# Antibody Fv Variants Against an Actinomycete Protein-Tyrosine-Phosphatase

The target was a protein-tyrosine-phosphatase from Actinomycetes: MTYRVALVCLGNICRSPMAHVVLERRLAEAGLDDRVEVASSGTGDWHVGHPMDPRAAATLSAAGYDPTRHRARTFSTDWYAENDLLLTMDASNYADVVDQAPTVEQARQVRMFREFDPAAGDDHDVPDPYYGGDDGFAEVLAMIERTTEELVARLPDLMDR

The starting Fv, numbered sequentially along each chain, was: VH: EVQLVESGGGLVQPGGSLRLSCAASGFTIDLLSMHWVRQAPGKGLEWVASIHPATDRTYYADSVKGRFTISADTSKNTAYLQMNSLRAEDTAVYYCARGDKDTKSKAFAYWGQGTLVTVSS VL: DIQMTQSPSSLSASVGDRVTITCRASQSIYDYLAWYQQKPGKAPKLLIYSATSLQSGVPSRFSGSRSGTDFTLTISSLQPEDFATYYCQQYISSPKTTFGQGTKVEIK

Modelled complex:
Amino acid sequence: MTYRVALVCLGNICRSPMAHVVLERRLAEAGLDDRVEVASSGTGDWHVGHPMDPRAAATLSAAGYDPTRHRARTFSTDWYAENDLLLTMDASNYADVVDQAPTVEQARQVRMFREFDPAAGDDHDVPDPYYGGDDGFAEVLAMIERTTEELVARLPDLMDR
Amino acid sequence: EVQLVESGGGLVQPGGSLRLSCAASGFTIDLLSMHWVRQAPGKGLEWVASIHPATDRTYYADSVKGRFTISADTSKNTAYLQMNSLRAEDTAVYYCARGDKDTKSKAFAYWGQGTLVTVSS
Amino acid sequence: DIQMTQSPSSLSASVGDRVTITCRASQSIYDYLAWYQQKPGKAPKLLIYSATSLQSGVPSRFSGSRSGTDFTLTISSLQPEDFATYYCQQYISSPKTTFGQGTKVEIK
Repeated sequence: MTYRVALVCLGNICRSPMAHVVLERRLAEAGLDDRVEVASSGTGDWHVGHPMDPRAAATLSAAGYDPTRHRARTFSTDWYAENDLLLTMDASNYADVVDQAPTVEQARQVRMFREFDPAAGDDHDVPDPYYGGDDGFAEVLAMIERTTEELVARLPDLMDR
Repeated sequence: EVQLVESGGGLVQPGGSLRLSCAASGFTIDLLSMHWVRQAPGKGLEWVASIHPATDRTYYADSVKGRFTISADTSKNTAYLQMNSLRAEDTAVYYCARGDKDTKSKAFAYWGQGTLVTVSS
Repeated sequence: DIQMTQSPSSLSASVGDRVTITCRASQSIYDYLAWYQQKPGKAPKLLIYSATSLQSGVPSRFSGSRSGTDFTLTISSLQPEDFATYYCQQYISSPKTTFGQGTKVEIK
């Protein structure tokens, strides 16, 4: 009965954990937190067990979110069966996750996170904030907030079938 | 044995069109991204386009975006590159390539032999 | 975009020589780095993936190493069939991938 959404980026210390925290907040505000579960993981394993990147955490805290519970995890092929929707943060994450899918049906569970961003044009990437200037994390948070707002509005329809 | 065989190269005038094919055997293309990489005479390698056939997700290098279209026909186990508005700088050997599912590496473990496209008056 | 700077652009060596080719990424790519060999008129052949992992069927005289954003391909004892052009490739941003400019290894 529970619908399961997975968020996947490279390291699971910046983008996917920020989206995880924001999405959980929006689900609670929409009264969907008893019907939707959120998880996040990374396509790499270098940071397994680590907390959120300090810059990502500071950005979330300043915006009123709690970043402190996150611990990085790695993506595995079990996640296709454990989740109903897999949302990847950039094209590289997408390519990595779809190429691991055991079946065509499971490959089709994988989508780009920013497909739900009404402001995205052809570019559905959440850029990696590590290489941006100091503004990169704020920009990523803005993309995430906008995208999760639309995603939560669309979830009742996705869940009905 | 995995094989990739490109075809459809040839001589074409600037502004013309050409369609390349990459016929795959020894695997089915529906679950793996397929890639086109080109190499101008005497130059290095340049990624051109990619597709994941099961999801129809496509990606293009900036140099070809809007002019080239990658596609796949899983019933024929073949990927395609439709090249429109061709320019002299598109002259190259075009390779198709794929990664290796077993190693989880996106490095290109398999390549075709290449097909030459010459854009010249 | 991630720039891959390969050096040297060419080198001359004799059979039996130890050959070292380097590739530097403009930013961290972790271990998402591949090495290819290409002979004239042939498609590239994958030698090394994940910076250090030897592709199946590739002789053990080829090895890869990483120090930060610097990557090295080493041929421990050059053989006649190793005279070729070598390319590195980052694939952290795949499918948007970039290659180094190439290193031609010629017979001395």

All structures and changes in binding came from computer modelling of the interface, not from measurement.

## Step 1: VH A54→P and VL I92→W

Replacing VH A54 with proline and VL I92 with tryptophan was predicted to weaken binding greatly. In CDR-H2, A54 had rested against target V104 and made a backbone hydrogen bond to target R108. In CDR-L3, I92 had lain against target L10, with its backbone bonded to target S92.

The variant could not be placed reliably on the target, so its contacts were unknown. Proline restricts the backbone and tryptophan needs much more room than isoleucine, so either might have disturbed a close fit. The starting design remained the baseline.

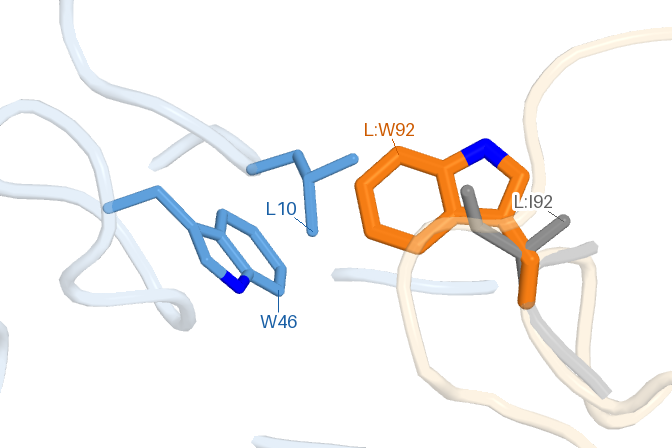
VL I92→W near target L10 and W46, with the variant laid onto the earlier design's pose, the old side chain gray, the new one orange and target residues blue. Dashes in these pictures mark polar contacts in a single prediction; the text follows the consensus of the predictions, so the two can differ.

## Step 2: VH L32→F and VL S93→P

With VH L32→F in CDR-H1 and VL S93→P in CDR-L3, predicted affinity was far lower. L32 had only grazed target D99, and S93 had been similarly marginal to target S92. No dependable binding orientation emerged, and such faint contacts did not explain the loss. The larger ring or the rigid proline may have reshaped a loop whose other residues held the target. Both replacements were dropped.

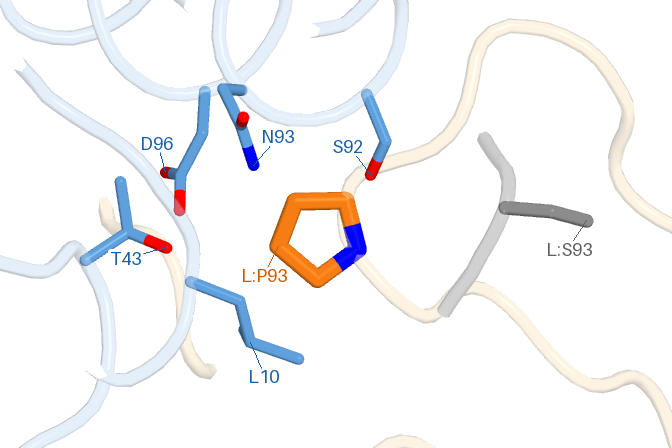
VL S93→P, laid onto the earlier design's pose, with target L10, T43, S92, N93 and D96.

## Step 3: VH L31→V and VL P95→V

The pair VH L31→V and VL P95→V increased predicted affinity. In CDR-H1, leucine had covered target P102, T103 and V104, and the shorter valine kept T103 and V104. In CDR-L3, proline had merely skirted target A91, S92 and A95, whereas valine settled against A91, a small nonpolar surface suited to an aliphatic partner.

Elsewhere, VH H52 gained contact with target A95, and VH T55 shifted from target A107 to R108. VH K101 lost its hydrogen bond to the target D99 backbone, and VL Y32 left target L10. The gain may have reflected a better overall seating, though neither valine could be credited alone. Both entered the baseline.

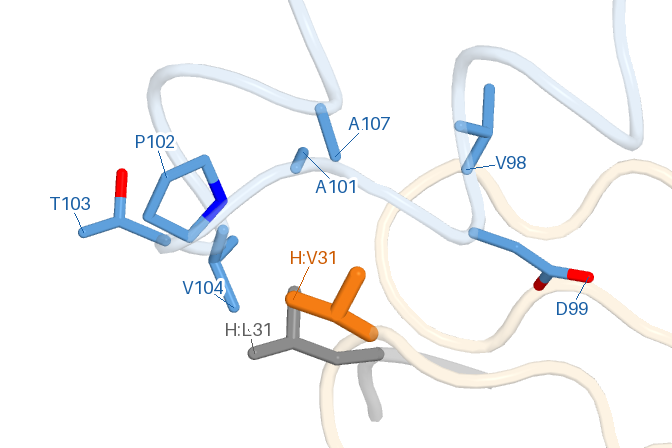
VH L31→V beside target V98, D99, A101, P102, T103, V104 and A107.

## Step 4: VL Y30→V and VL Y32→F

A variant carrying VL Y30→V and VL Y32→F, both in CDR-L1, ranked worse than the baseline. Both tyrosines had leaned on target W46. Valine preserved that contact, but phenylalanine made no lasting contact with the target, and VL S28 lost its hydrogen bond to target Y131. Removing the hydroxyl at position 32 and shrinking position 30 together may have loosened the loop around the tryptophan. The baseline was unchanged.

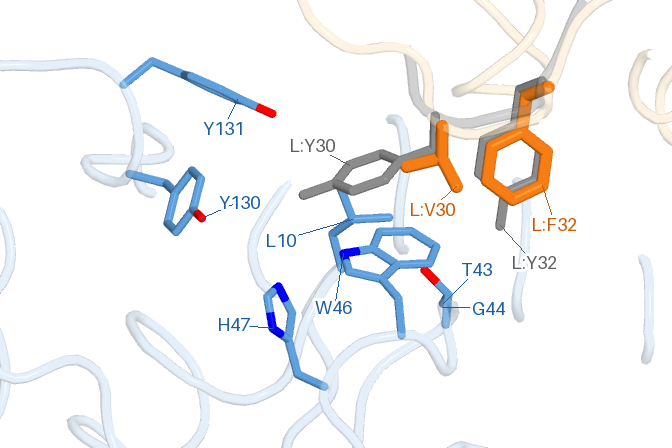
VL Y30→V and Y32→F with target L10, T43, G44, W46, H47, Y130 and Y131.

## Step 5: VH D30→Y and VL Y32→F

Predicted affinity fell sharply when VH D30→Y in CDR-H1 accompanied VL Y32→F. D30 had sat at the fringe of target V104, and Y32 against target W46. The modelled complex was too uncertain to reveal new contacts. Y32→F had now appeared in two weaker variants, suggesting a role for the hydroxyl, although the bulky tyrosine at VH 30 could also have been responsible. Neither was kept.

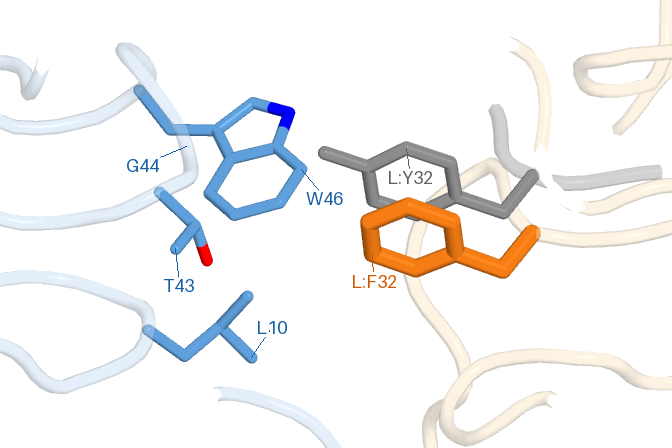
VL Y32→F near target L10, T43, G44 and W46.

## Step 6: VH V31→A and VH T55→Y

Combining VH V31→A with VH T55→Y gave a much lower predicted affinity. V31 had contacted target T103 and V104, while T55 in CDR-H2 had hydrogen-bonded to target Y94 and lain against R108. The variant had no trustworthy placement. Alanine may have offered too little nonpolar surface, and tyrosine, despite retaining a hydroxyl, would hold it much farther from the backbone than threonine does. The baseline stood.

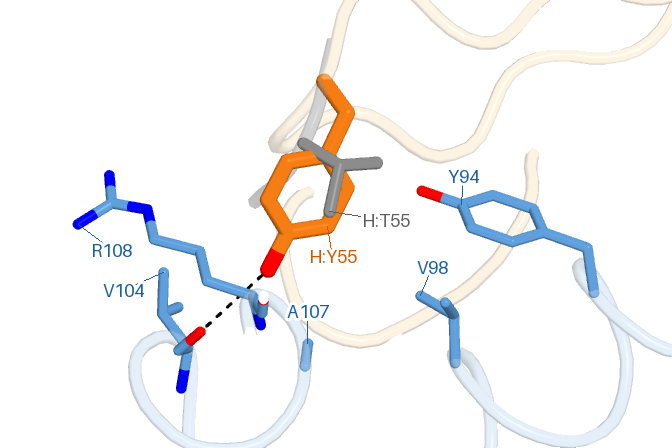
VH T55→Y among target Y94, V98, V104, A107 and R108.

## Step 7: VH D30→G and VH L32→G

Two glycines in CDR-H1, VH D30→G and VH L32→G, were predicted to weaken binding. Position 30 remained on the margin of target V104. L32, which in this baseline lay against target D99, gave way to a residue that only brushed it. Glycine removes side-chain surface and frees the backbone, so the loop plausibly lost both contact and shape. The pair was discarded.

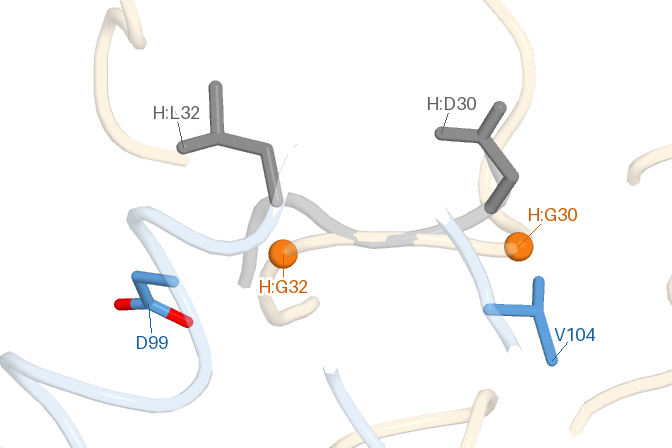
VH L32→G and D30→G with target D99 and V104.

## Step 8: VH R57→F and VL I92→L

Predicted affinity was higher with VH R57→F and VL I92→L. In CDR-H2, arginine had stretched along target Y94 and M112, and phenylalanine retained only Y94. At VL 92, faint contacts with target L10 and D96 dwindled to D96 alone.

The improvement thus came without added contacts. An aromatic ring may have been a better partner for Y94 than a flexible, charged chain that is costly to remove from water, but the leucine could also have contributed. Both replacements joined the baseline.

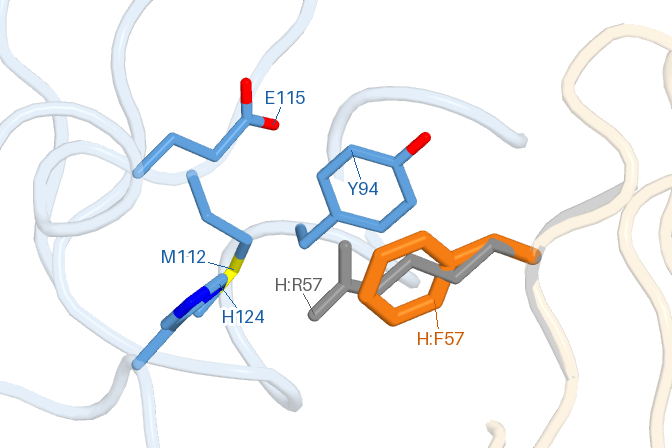
VH R57→F near target Y94, M112, E115 and H124.

## Step 9: VH Y59→R and VL S28→T

The design with VH Y59→R in CDR-H2 and VL S28→T in CDR-L1 ranked far worse. Y59 had lightly bordered target A91, Y94 and A95, while arginine pressed on A91 alone. Threonine turned a glancing contact with target Y131 into close packing and a backbone hydrogen bond.

Although VH H52 also gained a bond to the target V98 backbone, it lost Y94 and A95, and VH V31 lost target A101. These nonpolar contacts may have mattered more than the new bonds. The baseline was retained.

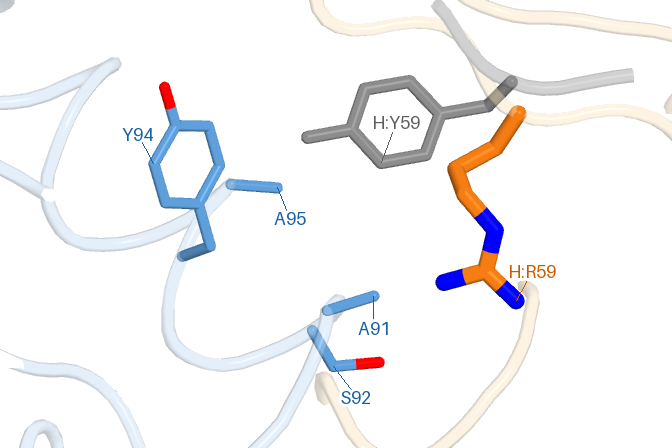
VH Y59→R beside target A91, S92, Y94 and A95.

## Step 10: VH H52→R and VH Y59→L

Introducing VH H52→R and VH Y59→L into CDR-H2 greatly decreased predicted affinity. Histidine had fitted against target Y94, A95 and V98 while hydrogen-bonding to D99. Arginine kept A95 and V98 and formed a salt bridge with D99, but gave up Y94. L59 made no persistent contact, and VH V31 again lost target A101. The salt bridge apparently could not make up for removing two rings from this face of the helix. Neither replacement was carried forward.

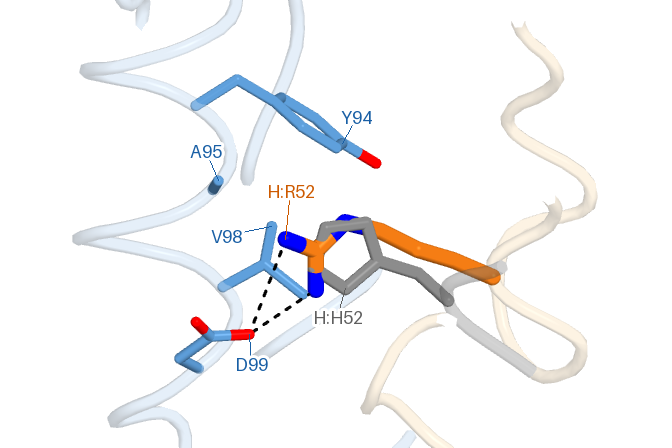
VH H52→R with target Y94, A95, V98 and D99.

## Step 11: VH Y59→R and VL S94→N

Pairing VH Y59→R with VL S94→N in CDR-L3 was predicted to weaken binding severely. Serine had made a backbone hydrogen bond to target D96 and had also bonded to D99, whereas asparagine kept only D99. R59 again lay against target A91, as VH F57 now did too.

The rearrangement of step 9 recurred: VH H52 exchanged target Y94 and A95 for a bond to the V98 backbone, and VH V31 left target A101. This pointed to the shared Y59→R as a likely cause. The baseline did not change.

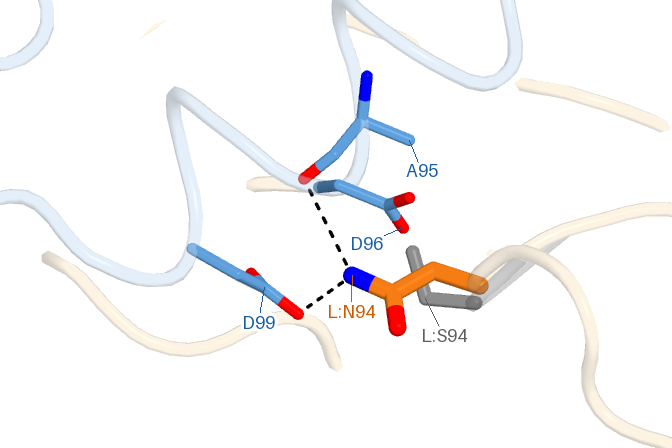
VL S94→N near target A95, D96 and D99.

## Step 12: VH D30→L and VH A54→L

Leucines at two sites, VH D30→L and VH A54→L, left predicted affinity far below the baseline. Both original residues had rested on target V104, and the A54 backbone had bonded to target R108. No credible complex was obtained. Leucine would seem a natural partner for valine, but two of them may have crowded this spot. Together with step 1, the result suggested little spare room at position 54. Both were set aside.

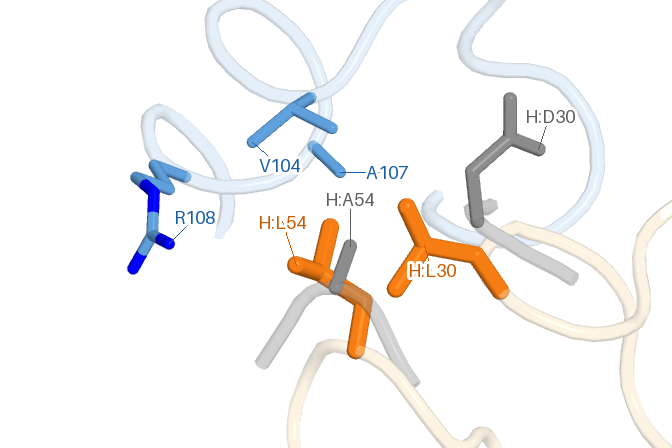
VH A54→L and D30→L around target V104, A107 and R108.

## Step 13: VL Y30→I and VL S93→N

Together, VL Y30→I and VL S93→N were predicted to strengthen binding. Tyrosine had contacted target L10 and W46, and isoleucine kept W46. At position 93, simple contact with target S92 became a hydrogen bond, which the longer asparagine amide is well suited to make. VL S94 also gained a hydrogen bond to target D96, and VH K106 in CDR-H3 formed a salt bridge with target D99.

A better polar network was a plausible source of the gain, though the replacements were not tested separately. Unlike step 4, this change at position 30 left VL Y32 intact. The variant became the baseline.

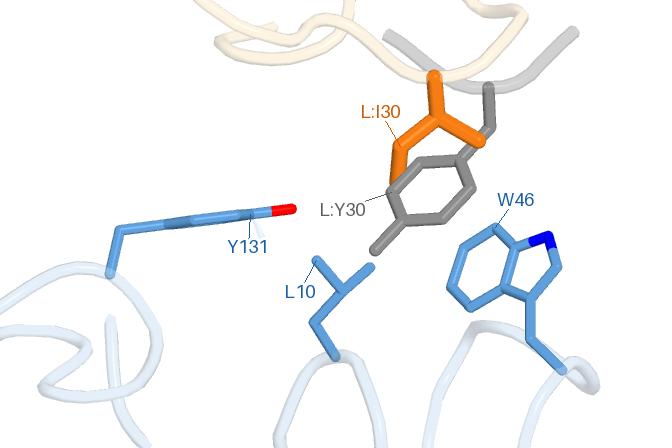
VL Y30→I with target L10, W46 and Y131.

## Step 14: VH A109→D and VL S94→L

Predicted affinity decreased with VH A109→D in CDR-H3 and VL S94→L. Neither residue at VH 109 engaged the target consistently. L94 preserved the backbone bond to target S92 and lay against A95 and D96, but could not reproduce serine's hydrogen bond to D96.

VH T55 gained target V98 and A107, while VH L32 lost target D99, the VH S33 backbone lost its bond to D99, and VH H52 lost target Y94. Covering a carboxylate with leucine was probably unfavorable, although the new aspartate might have acted indirectly. The baseline was kept.

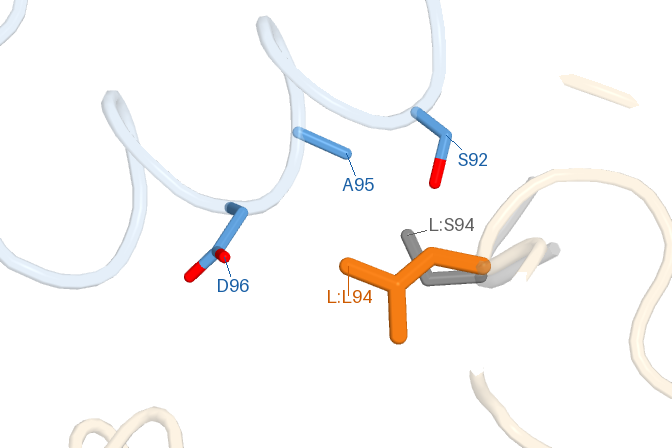
VL S94→L beside target S92, A95 and D96.

## Step 15: VH L32→A and VH K106→Y

The replacements VH L32→A and VH K106→Y lowered predicted affinity substantially. Alanine scarcely reached target D99, where leucine had made close contact. Tyrosine spread over target A95, D96 and D99 and bonded to the A95 backbone, but sacrificed the lysine's salt bridge with D99.

VH T55 gained target A107 and VH K101 bonded to the D99 backbone, yet VH V31 lost target D99 and A101, and VH H52 lost target Y94. A positive charge may have suited this acidic patch better than a broad neutral ring. Neither replacement was adopted.

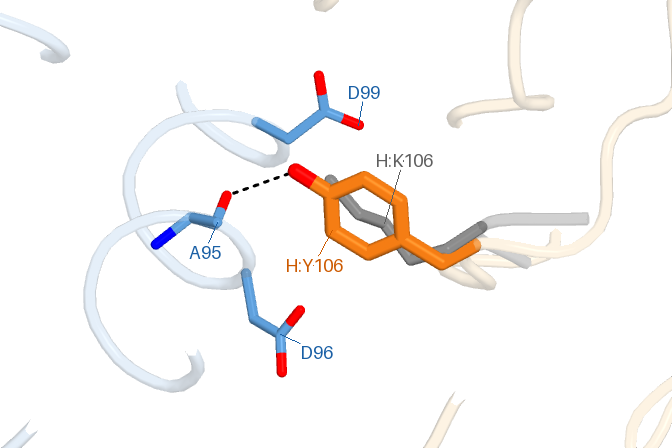
VH K106→Y with target A95, D96 and D99.

## Step 16: VH L32→A and VH Y59→R

The combination of VH L32→A and VH Y59→R ranked worse. A32 again fell nearly out of reach of target D99, and R59 kept only a light touch on target A91. VH H52 gained contact with target D99 and a bond to the V98 backbone, and VH T55 reached target A107. As in step 15, however, H52 lost Y94, and VH V31 lost D99 and A101.

The contacts did not explain why this decline was milder than in other variants carrying either replacement. The baseline stayed in place.

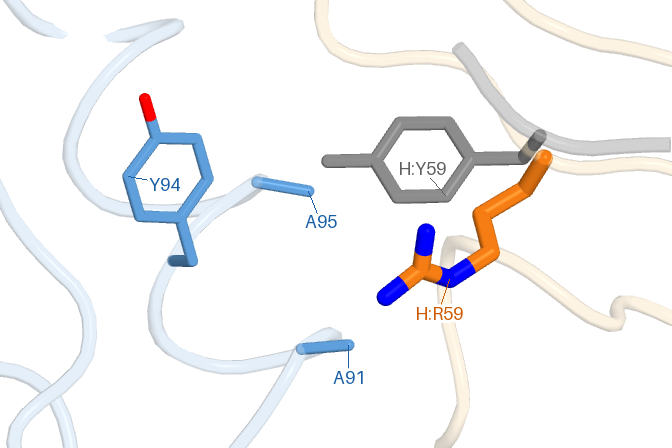
VH Y59→R near target A91, Y94 and A95.

## The Resulting Design

The best design was that of step 13, which carried VH L31→V and R57→F with VL Y30→I, I92→L, S93→N and P95→V. Its interface was modelled with confidence, and its predicted affinity was far higher than that of the starting Fv.

Its sequence was: VH: EVQLVESGGGLVQPGGSLRLSCAASGFTIDVLSMHWVRQAPGKGLEWVASIHPATDFTYYADSVKGRFTISADTSKNTAYLQMNSLRAEDTAVYYCARGDKDTKSKAFAYWGQGTLVTVSS VL: DIQMTQSPSSLSASVGDRVTITCRASQSIIDYLAWYQQKPGKAPKLLIYSATSLQSGVPSRFSGSRSGTDFTLTISSLQPEDFATYYCQQYLNSVKTTFGQGTKVEIK

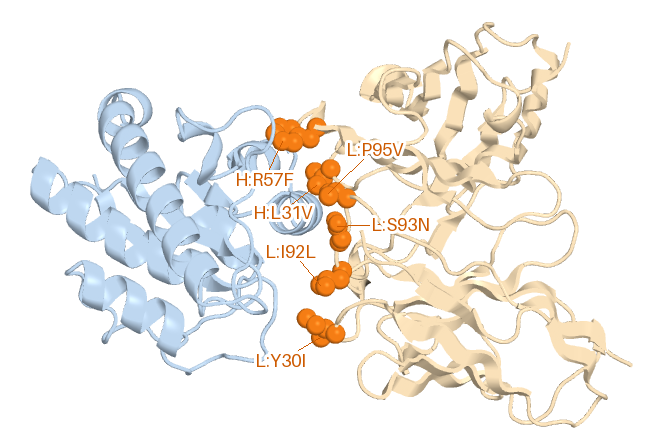
The whole final complex, with the target pale blue, the binder pale orange and side chains that differ from the start as orange spheres.

## What the Predictions Favored

The interface centered on the target helix running from A91 to Q100. Because replacements always came in pairs, preferences at single positions remained inferences.

On the helix's uncharged surface, the predictions favored rings at VH H52 and F57 against target Y94, a short hydroxyl at VH T55, and valine at VL 95 against target A91. Its polar residues were best served by hydrogen-bonding or positive partners: VL N93 for target S92, VL S94 for D96, and VH S33, H52 and K106 for D99.

At the edges, the favored design placed compact VH V31 and A54 against target V104, and VH K101 on the target A101 backbone. VL I30 and Y32 met target W46, and VL S28 met Y131.

The predictions argued against enlarging VH A54, removing the hydroxyl of VL Y32, or replacing VH D30, L32, Y59 or VL S94 with any of the residues tried, even where the original contact looked minor. Above all, they disfavored gaining a local contact at the expense of VH H52 on target Y94 or the polar bonds to target D96 and D99.